# Reshaping a minibinder against a Sphingobacteriaceae protein

A lone tryptophan sits on a strand near the end of our target, a Sphingobacteriaceae protein annotated as "outer membrane insertion C-terminal signal". It belongs to a largely hydrophobic site, which a 71-residue minibinder covers with two helices. All structures and binding effects here are computed, not measured.

Target: MTNHYKKSIYLFVSLSLLALTARSQSNAVQTKATLFEGVIVAGYVDKGAFINCTGPAIKFSKKPFAVLLGLLPSLRIKKDKVAAAAPQNSVITPNLGVGITAIYKHLAIQVPVYYNTKTSTRDGKWNPGIGIGYKF

Starting binder, the first running best: QPPRDRQFAAQFAAMVALIALAADLIEEIEKEYDESGDDDDEEEYIEKTLKIIAKVLSAFIKFQENFQRNQ

Backbone model:
Amino acid sequence: MTNHYKKSIYLFVSLSLLALTARSQSNAVQTKATLFEGVIVAGYVDKGAFINCTGPAIKFSKKPFAVLLGLLPSLRIKKDKVAAAAPQNSVITPNLGVGITAIYKHLAIQVPVYYNTKTSTRDGKWNPGIGIGYKF
Amino acid sequence: QPPRDRQFAAQFAAMVALIALAADLIEEIEKEYDESGDDDDEEEYIEKTLKIIAKVLSAFIKFQENFQRNQ
Repeated sequence: MTNHYKKSIYLFVSLSLLALTARSQSNAVQTKATLFEGVIVAGYVDKGAFINCTGPAIKFSKKPFAVLLGLLPSLRIKKDKVAAAAPQNSVITPNLGVGITAIYKHLAIQVPVYYNTKTSTRDGKWNPGIGIGYKF
Repeated sequence: QPPRDRQFAAQFAAMVALIALAADLIEEIEKEYDESGDDDDEEEYIEKTLKIIAKVLSAFIKFQENFQRNQ
């Protein structure tokens, strides 16, 4: 029952706790939980595209900068691999990611991580991406 | 017939439900923290929030694995 994604989740939690320690050493940084920040990001992950909006997260802010660490409700967009019997279309899949979103004024840059579940040919795998977005 | 529309709907519904659950739990913890007024409670509040994020992510992944297995 032990899965690789649990180790990655513990690493995420550990890195988040380390960031809290660094925040305690700087009184200028504000730390708060947030539910939505109005940030939409698009980018590239695992040979496909994604679009997400930032969801529940920890926000570390020092004006005009902010960093969000949390959940990324997302749509992933991949082209089907060409198979002899299948039509080739884009496949849009809802997925819940986790990641870091850095915000400067209205500009956002993000490193999301998405988990691909097992297939018959490979184990489950975490995939980091990269994206650019906008805060409304 | 492959149930692509059903697969999308199930995964989208699970994602939305888990986000809503996370939001509800985080709001409850934020309310408790605001009523406390104790500075030391900030670290506990942040830790609880991160645990919710991790548990919600884990629950979504378990859903994905079970959904694929039952297809």

## I53P+A54T

Does I53P+A54T raise, lower or preserve predicted binding?

Result: Lowers it sharply.

Binder Ile53, in helix 2, rests against target Phe12, Ala57, Gly70 and Leu71; proline keeps only Leu71. Binder Ala54 grazes target Ile9 and Val13, while threonine finds no steady partner. Proline lacks a backbone amide hydrogen, so it may also distort the helix.

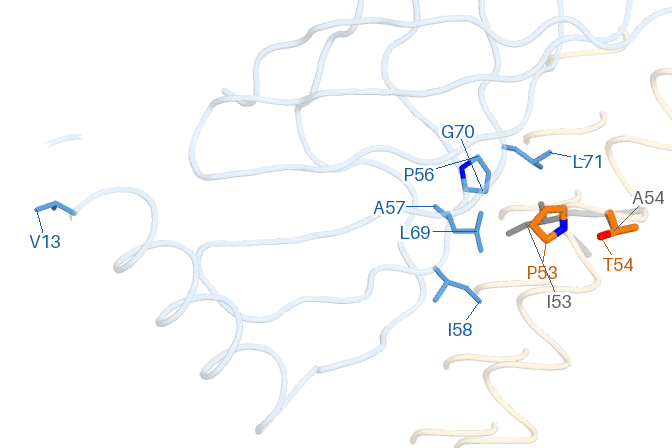
I53P+A54T near target Ala57, Gly70 and Leu71, with old side chains gray, new ones orange and target residues blue. These views use one predicted model apiece and draw its polar contacts as dashes; the description keeps to bonds found in a majority of the models.

## I46M+L50I

How does I46M+L50I rank against the running best in predicted binding?

Result: Far below it.

In helix 2, Ile46 touches target Leu20, Thr31 and Ile58, and Leu50 touches target Ser16 and Ile58. The variant has no reliable placement. Both replacements remain hydrophobic, suggesting that shape matters here.

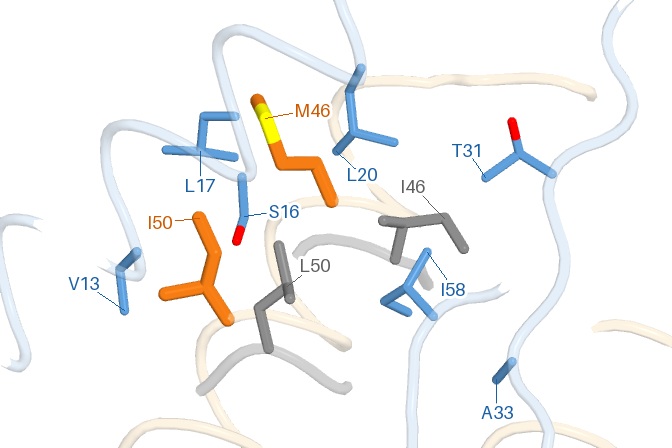
I46M+L50I overlaid on the earlier pose, near target Ser16, Leu20 and Ile58.

## I61P+E65D

Is predicted binding enhanced by I61P+E65D?

Result: No, greatly diminished.

Binder Ile61 nestles among target Tyr5, Tyr115 and Trp126, and Glu65 leans on target Thr117. How the variant docks is unclear. Proline could kink helix 2, and aspartate has less reach than glutamate.

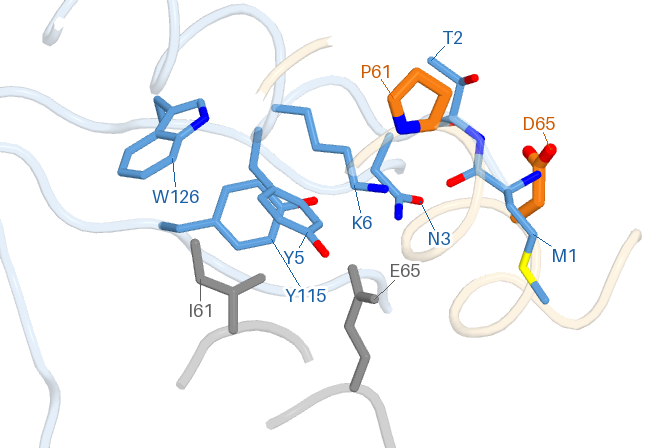
I61P+E65D overlaid on the earlier pose, near target Tyr5, Tyr115 and Trp126.

## F8Y+V56I

Does F8Y+V56I leave predicted binding better or worse?

Result: Worse.

Phe8, in helix 1, lies against target Leu75, Ile92 and Pro94. Tyrosine shifts to target Val91 and Thr93, perhaps because its hydroxyl suits the greasy patch poorly. Binder position 56 keeps target Leu71, but Gln11 loses target Pro94.

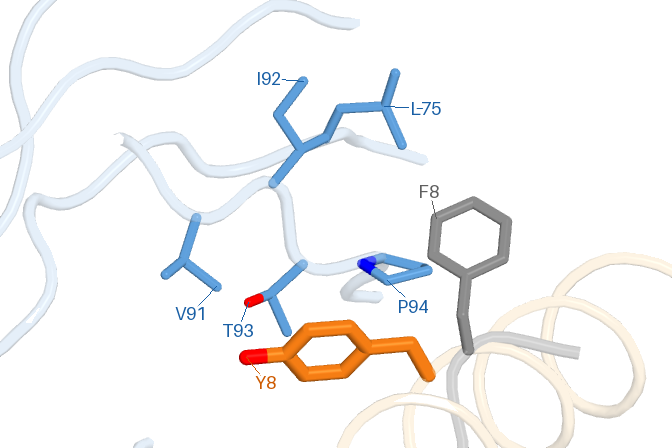
F8Y among target Leu75, Val91, Ile92, Thr93 and Pro94.

## M15F+F60H

Should I prioritize making M15F+F60H?

Result: No; predicted binding falls steeply.

At binder position 15, phenylalanine keeps methionine's partners, target Pro73, Pro94, Asn95 and Leu96, and adds Ser74. Binder His60, like Phe60, touches target Asn95 and Leu96, and adds a hydrogen bond to Leu96's backbone. However, binder Phe8, Gln11 and Ile19 each lose contact, so the rigid ring at 15 may displace helix 1.

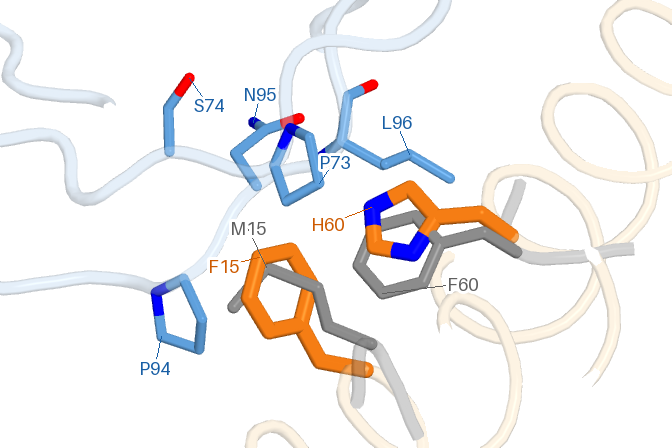
M15F+F60H beside target Pro73, Pro94, Asn95 and Leu96.

## R4H+S58L

Is R4H+S58L predicted to make the binder stickier?

Result: No, much less sticky.

Binder Arg4 forms a salt bridge with target Asp80, which a shorter, mostly neutral histidine is unlikely to maintain. Binder Ser58 only brushes target Tyr5 and Ile9, where leucine might be crowded. With no dependable model of this complex, both explanations are guesses.

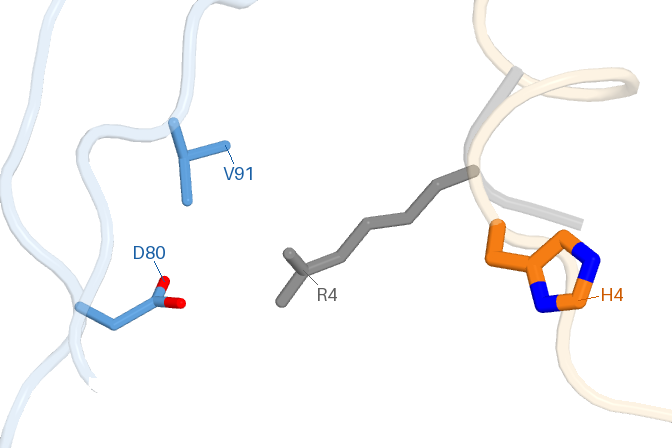
R4H overlaid on the earlier pose, near target Asp80 and Val91.

## F12E+F60V

Does F12E+F60V raise, lower or preserve predicted binding?

Result: Lowers it drastically.

Binder Phe12 covers target Pro94, and binder Phe60 covers target Asn95 and Leu96. The variant's position is unresolved. Removing both rings and putting a charge beside a nonpolar proline plausibly undermines this patch.

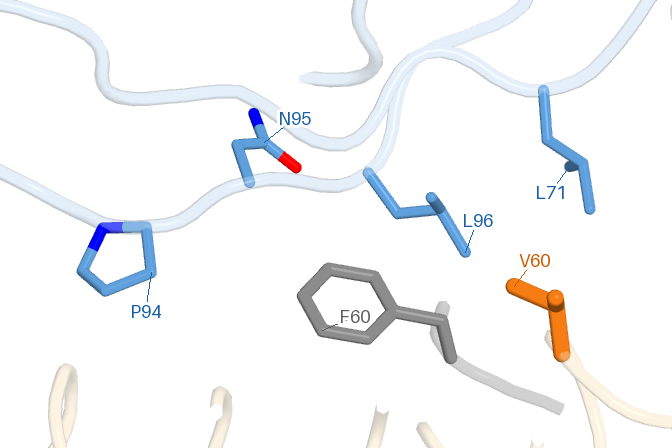
F60V overlaid on the earlier pose, near target Asn95 and Leu96.

## R4Y+A22L

Where does R4Y+A22L rank in predicted binding?

Result: Far below the running best.

Tyrosine cannot reproduce binder Arg4's salt bridge to target Asp80. Further along helix 1, little Ala22 sits against target Pro56, where leucine may not fit. No convincing arrangement emerges to distinguish these possibilities.

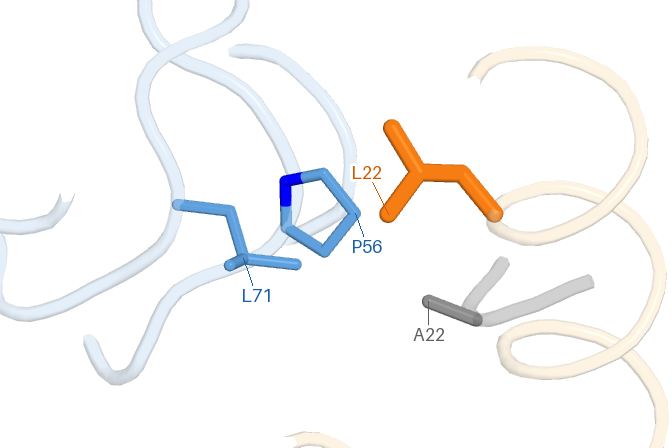
A22L overlaid on the earlier pose, near target Pro56 and Leu71.

## F8M+L50F

Does F8M+L50F enhance predicted binding?

Result: No, it is heavily diminished.

Methionine removes binder Phe8's flat ring from target Leu75, Ile92 and Pro94, while phenylalanine adds bulk where binder Leu50 meets target Ser16 and Ile58. Either could spoil the fit, and the docking is too uncertain to say which.

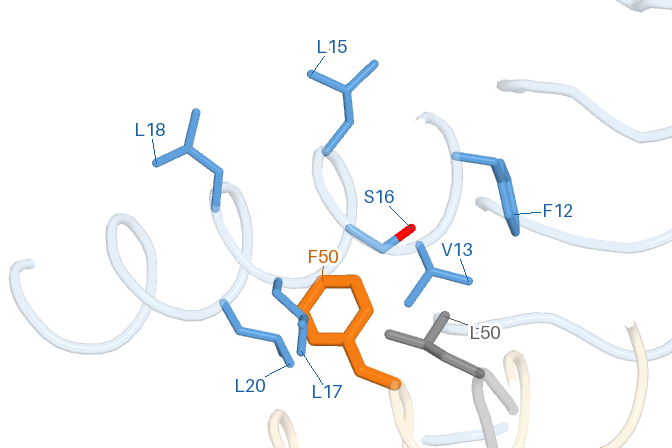
L50F overlaid on the earlier pose, near target Val13, Ser16 and Leu17.

## E30Q+F60Y

Is predicted binding better or worse with E30Q+F60Y?

Result: Better.

Binder Tyr60 retains phenylalanine's contacts with target Asn95 and Leu96 and adds a hydrogen bond to the backbone of target Pro94. In helix 1, Glu30 has no steady partner, whereas Gln30 skims target Lys32 and Ala33. The new bond is a plausible contributor, though neither mutation is tested alone. Both carry forward into the new running best.

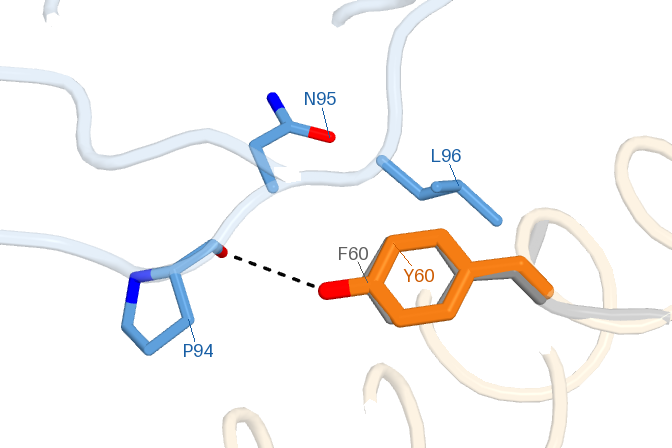
F60Y beside target Pro94, Asn95 and Leu96.

## Q11L+Y45L

Does Q11L+Y45L deserve priority for synthesis?

Result: Yes; predicted binding rises.

Binder Leu11 touches target Pro94 as glutamine does, but offers a nonpolar surface. In helix 2, Tyr45 touches target Lys32 and Ala33 and hydrogen-bonds to Ala33's backbone. Leucine trades Ala33 for target Thr31 and Ile58, while binder Ile26 gains target Ala33 and Pro56. Closer hydrophobic packing may outweigh the lost bond. Both mutations join the running best.

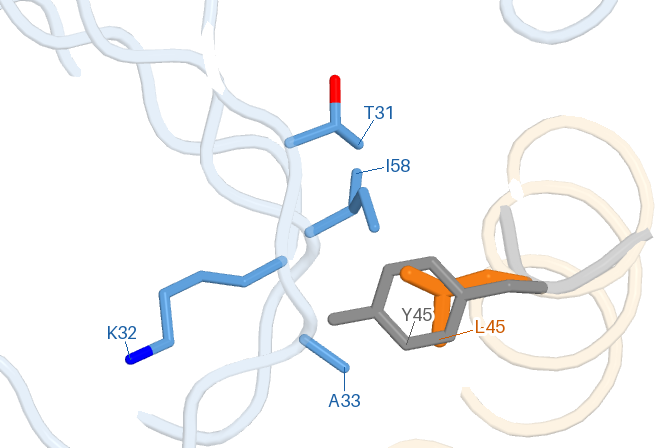
Y45L near target Thr31, Lys32, Ala33 and Ile58, with the old binder overlaid on the new pose.

## R4H+L57V

Is R4H+L57V expected to make the binder stickier?

Result: No, far less sticky.

In the running best, Arg4 no longer holds a steady target contact, while Leu57 reaches target Ile9, Leu96, Val98 and Trp126. Valine is shorter and, being branched near the backbone, less suited to helices. The variant cannot be placed reliably, leaving the cause open.

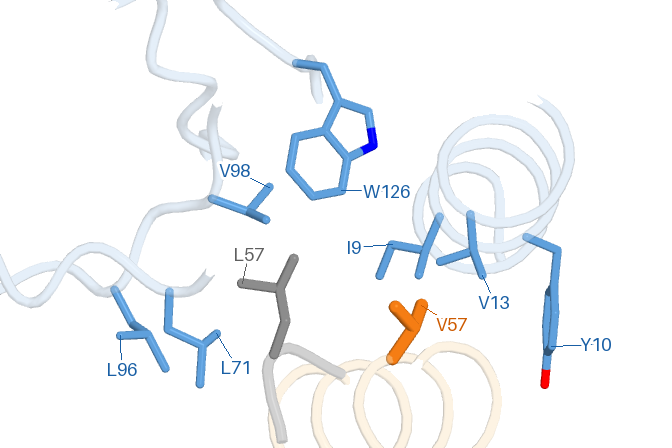
L57V overlaid on the earlier pose, near target Ile9, Val98 and Trp126.

## I19V+E47S

Does I19V+E47S raise, lower or preserve predicted binding?

Result: Roughly preserves it.

Trimming binder Ile19 to valine keeps target Pro56 and Pro73 but releases Leu71 and Leu96. Serine drops binder Glu47's faint touch on target Leu17. These contacts appear dispensable, and the running best stands.

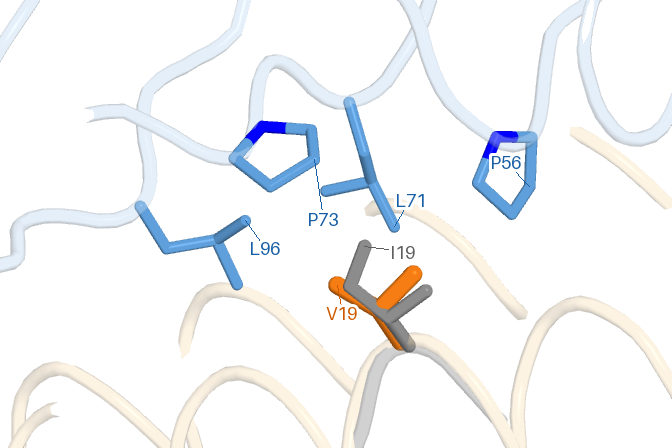
I19V among target Pro56, Leu71, Pro73 and Leu96.

## L57V+I61A

How does L57V+I61A rank in predicted binding?

Result: Far below the running best.

Binder Leu57 and Ile61, a helical turn apart, both touch target Trp126, and Ile61 also meets target Tyr5 and Tyr115. Shrinking both may leave these rings uncovered, although the variant yields no trustworthy pose to check.

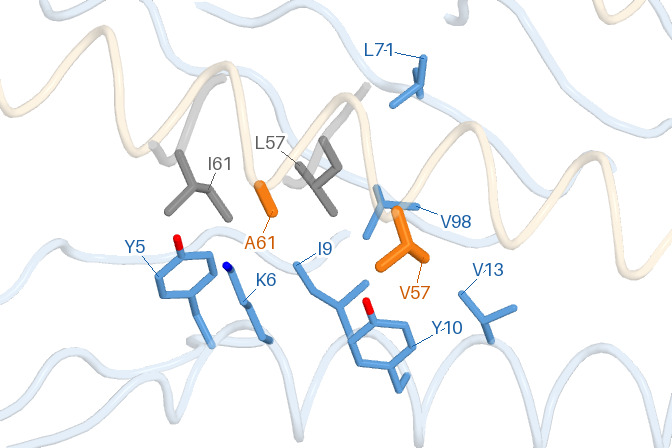
L57V+I61A overlaid on the earlier pose, near target Tyr5, Ile9 and Val98.

## I26V+Y60H

Is predicted binding enhanced by I26V+Y60H?

Result: No, essentially unaltered.

Binder Val26 keeps target Ala33 and Leu35 but loses Pro56. Binder His60 stays on target Asn95 and Leu96, hydrogen-bonding to the backbone of Leu96 instead of Pro94. Histidine's tolerance here hints that M15F drove the earlier M15F+F60H drop, though the backgrounds differ. Neither mutation is kept.

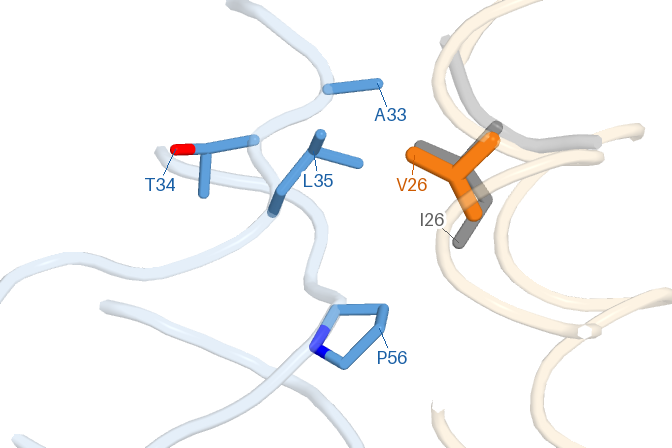
I26V beside target Ala33, Leu35 and Pro56.

## L57A+E65L

Does L57A+E65L leave predicted binding better or worse?

Result: Neither; it looks about equal.

Alanine gives up binder Leu57's snug contacts and merely grazes target Leu71 and Val98. Binder Leu65 keeps glutamate's contact with target Thr117 but loses Tyr5. The contacts do not explain this tolerance. It does suggest that lost bulk at 57 alone cannot account for the L57V drops: valine's branching or the accompanying mutations may matter more. The running best stands.

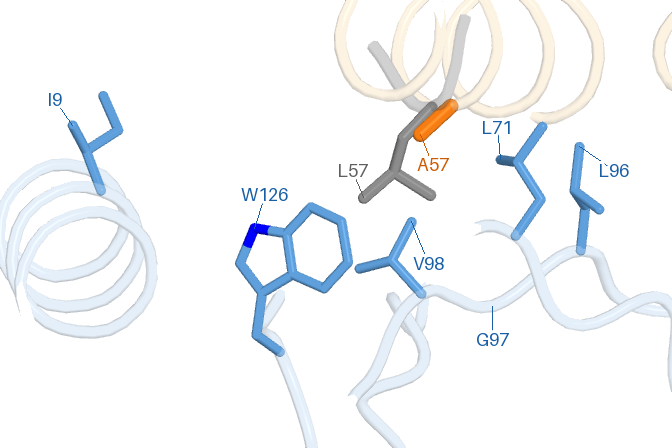
L57A near target Leu71, Val98 and Trp126.

## What this target wants

The best design overall carries Q11L+E30Q+Y45L+F60Y and is predicted to bind better than the start, with a confidently modelled interface.

Final binder: QPPRDRQFAALFAAMVALIALAADLIEEIQKEYDESGDDDDEEELIEKTLKIIAKVLSAYIKFQENFQRNQ

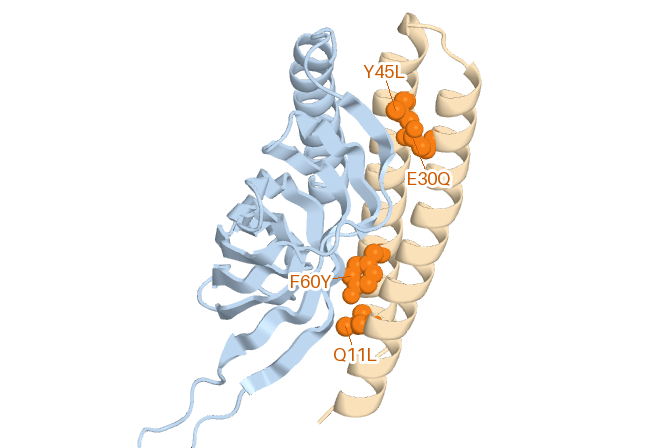
The final complex, with the target pale blue, the binder pale orange and side chains changed from the start as orange spheres.

The predictions favor a hydrophobic face with carefully matched shapes, though paired mutations make each position's role an inference. On helix 1, they favor Phe8, Leu11, Phe12 and flexible Met15 around target Pro94, small Ala22 against target Pro56, and neutral Gln30 by target Lys32 and Ala33.

On helix 2, they favor aliphatic Leu45 and Ile46 at target Ile58, Leu50 at target Leu69, Ile53 at target Leu71, and Ile61 among the target's aromatic rings. Binder position 60 suits a ring that can hydrogen-bond to the target backbone, either tyrosine or histidine.

Binder positions 19, 26, 47 and 57 tolerate some trimming. The predictions argue against helical prolines, charge at binder position 12, extra bulk at 15, 22 or 50, and shrinking 57 and 61 together. Replacing Arg4 also warrants caution, since every design that does so is predicted to bind far worse.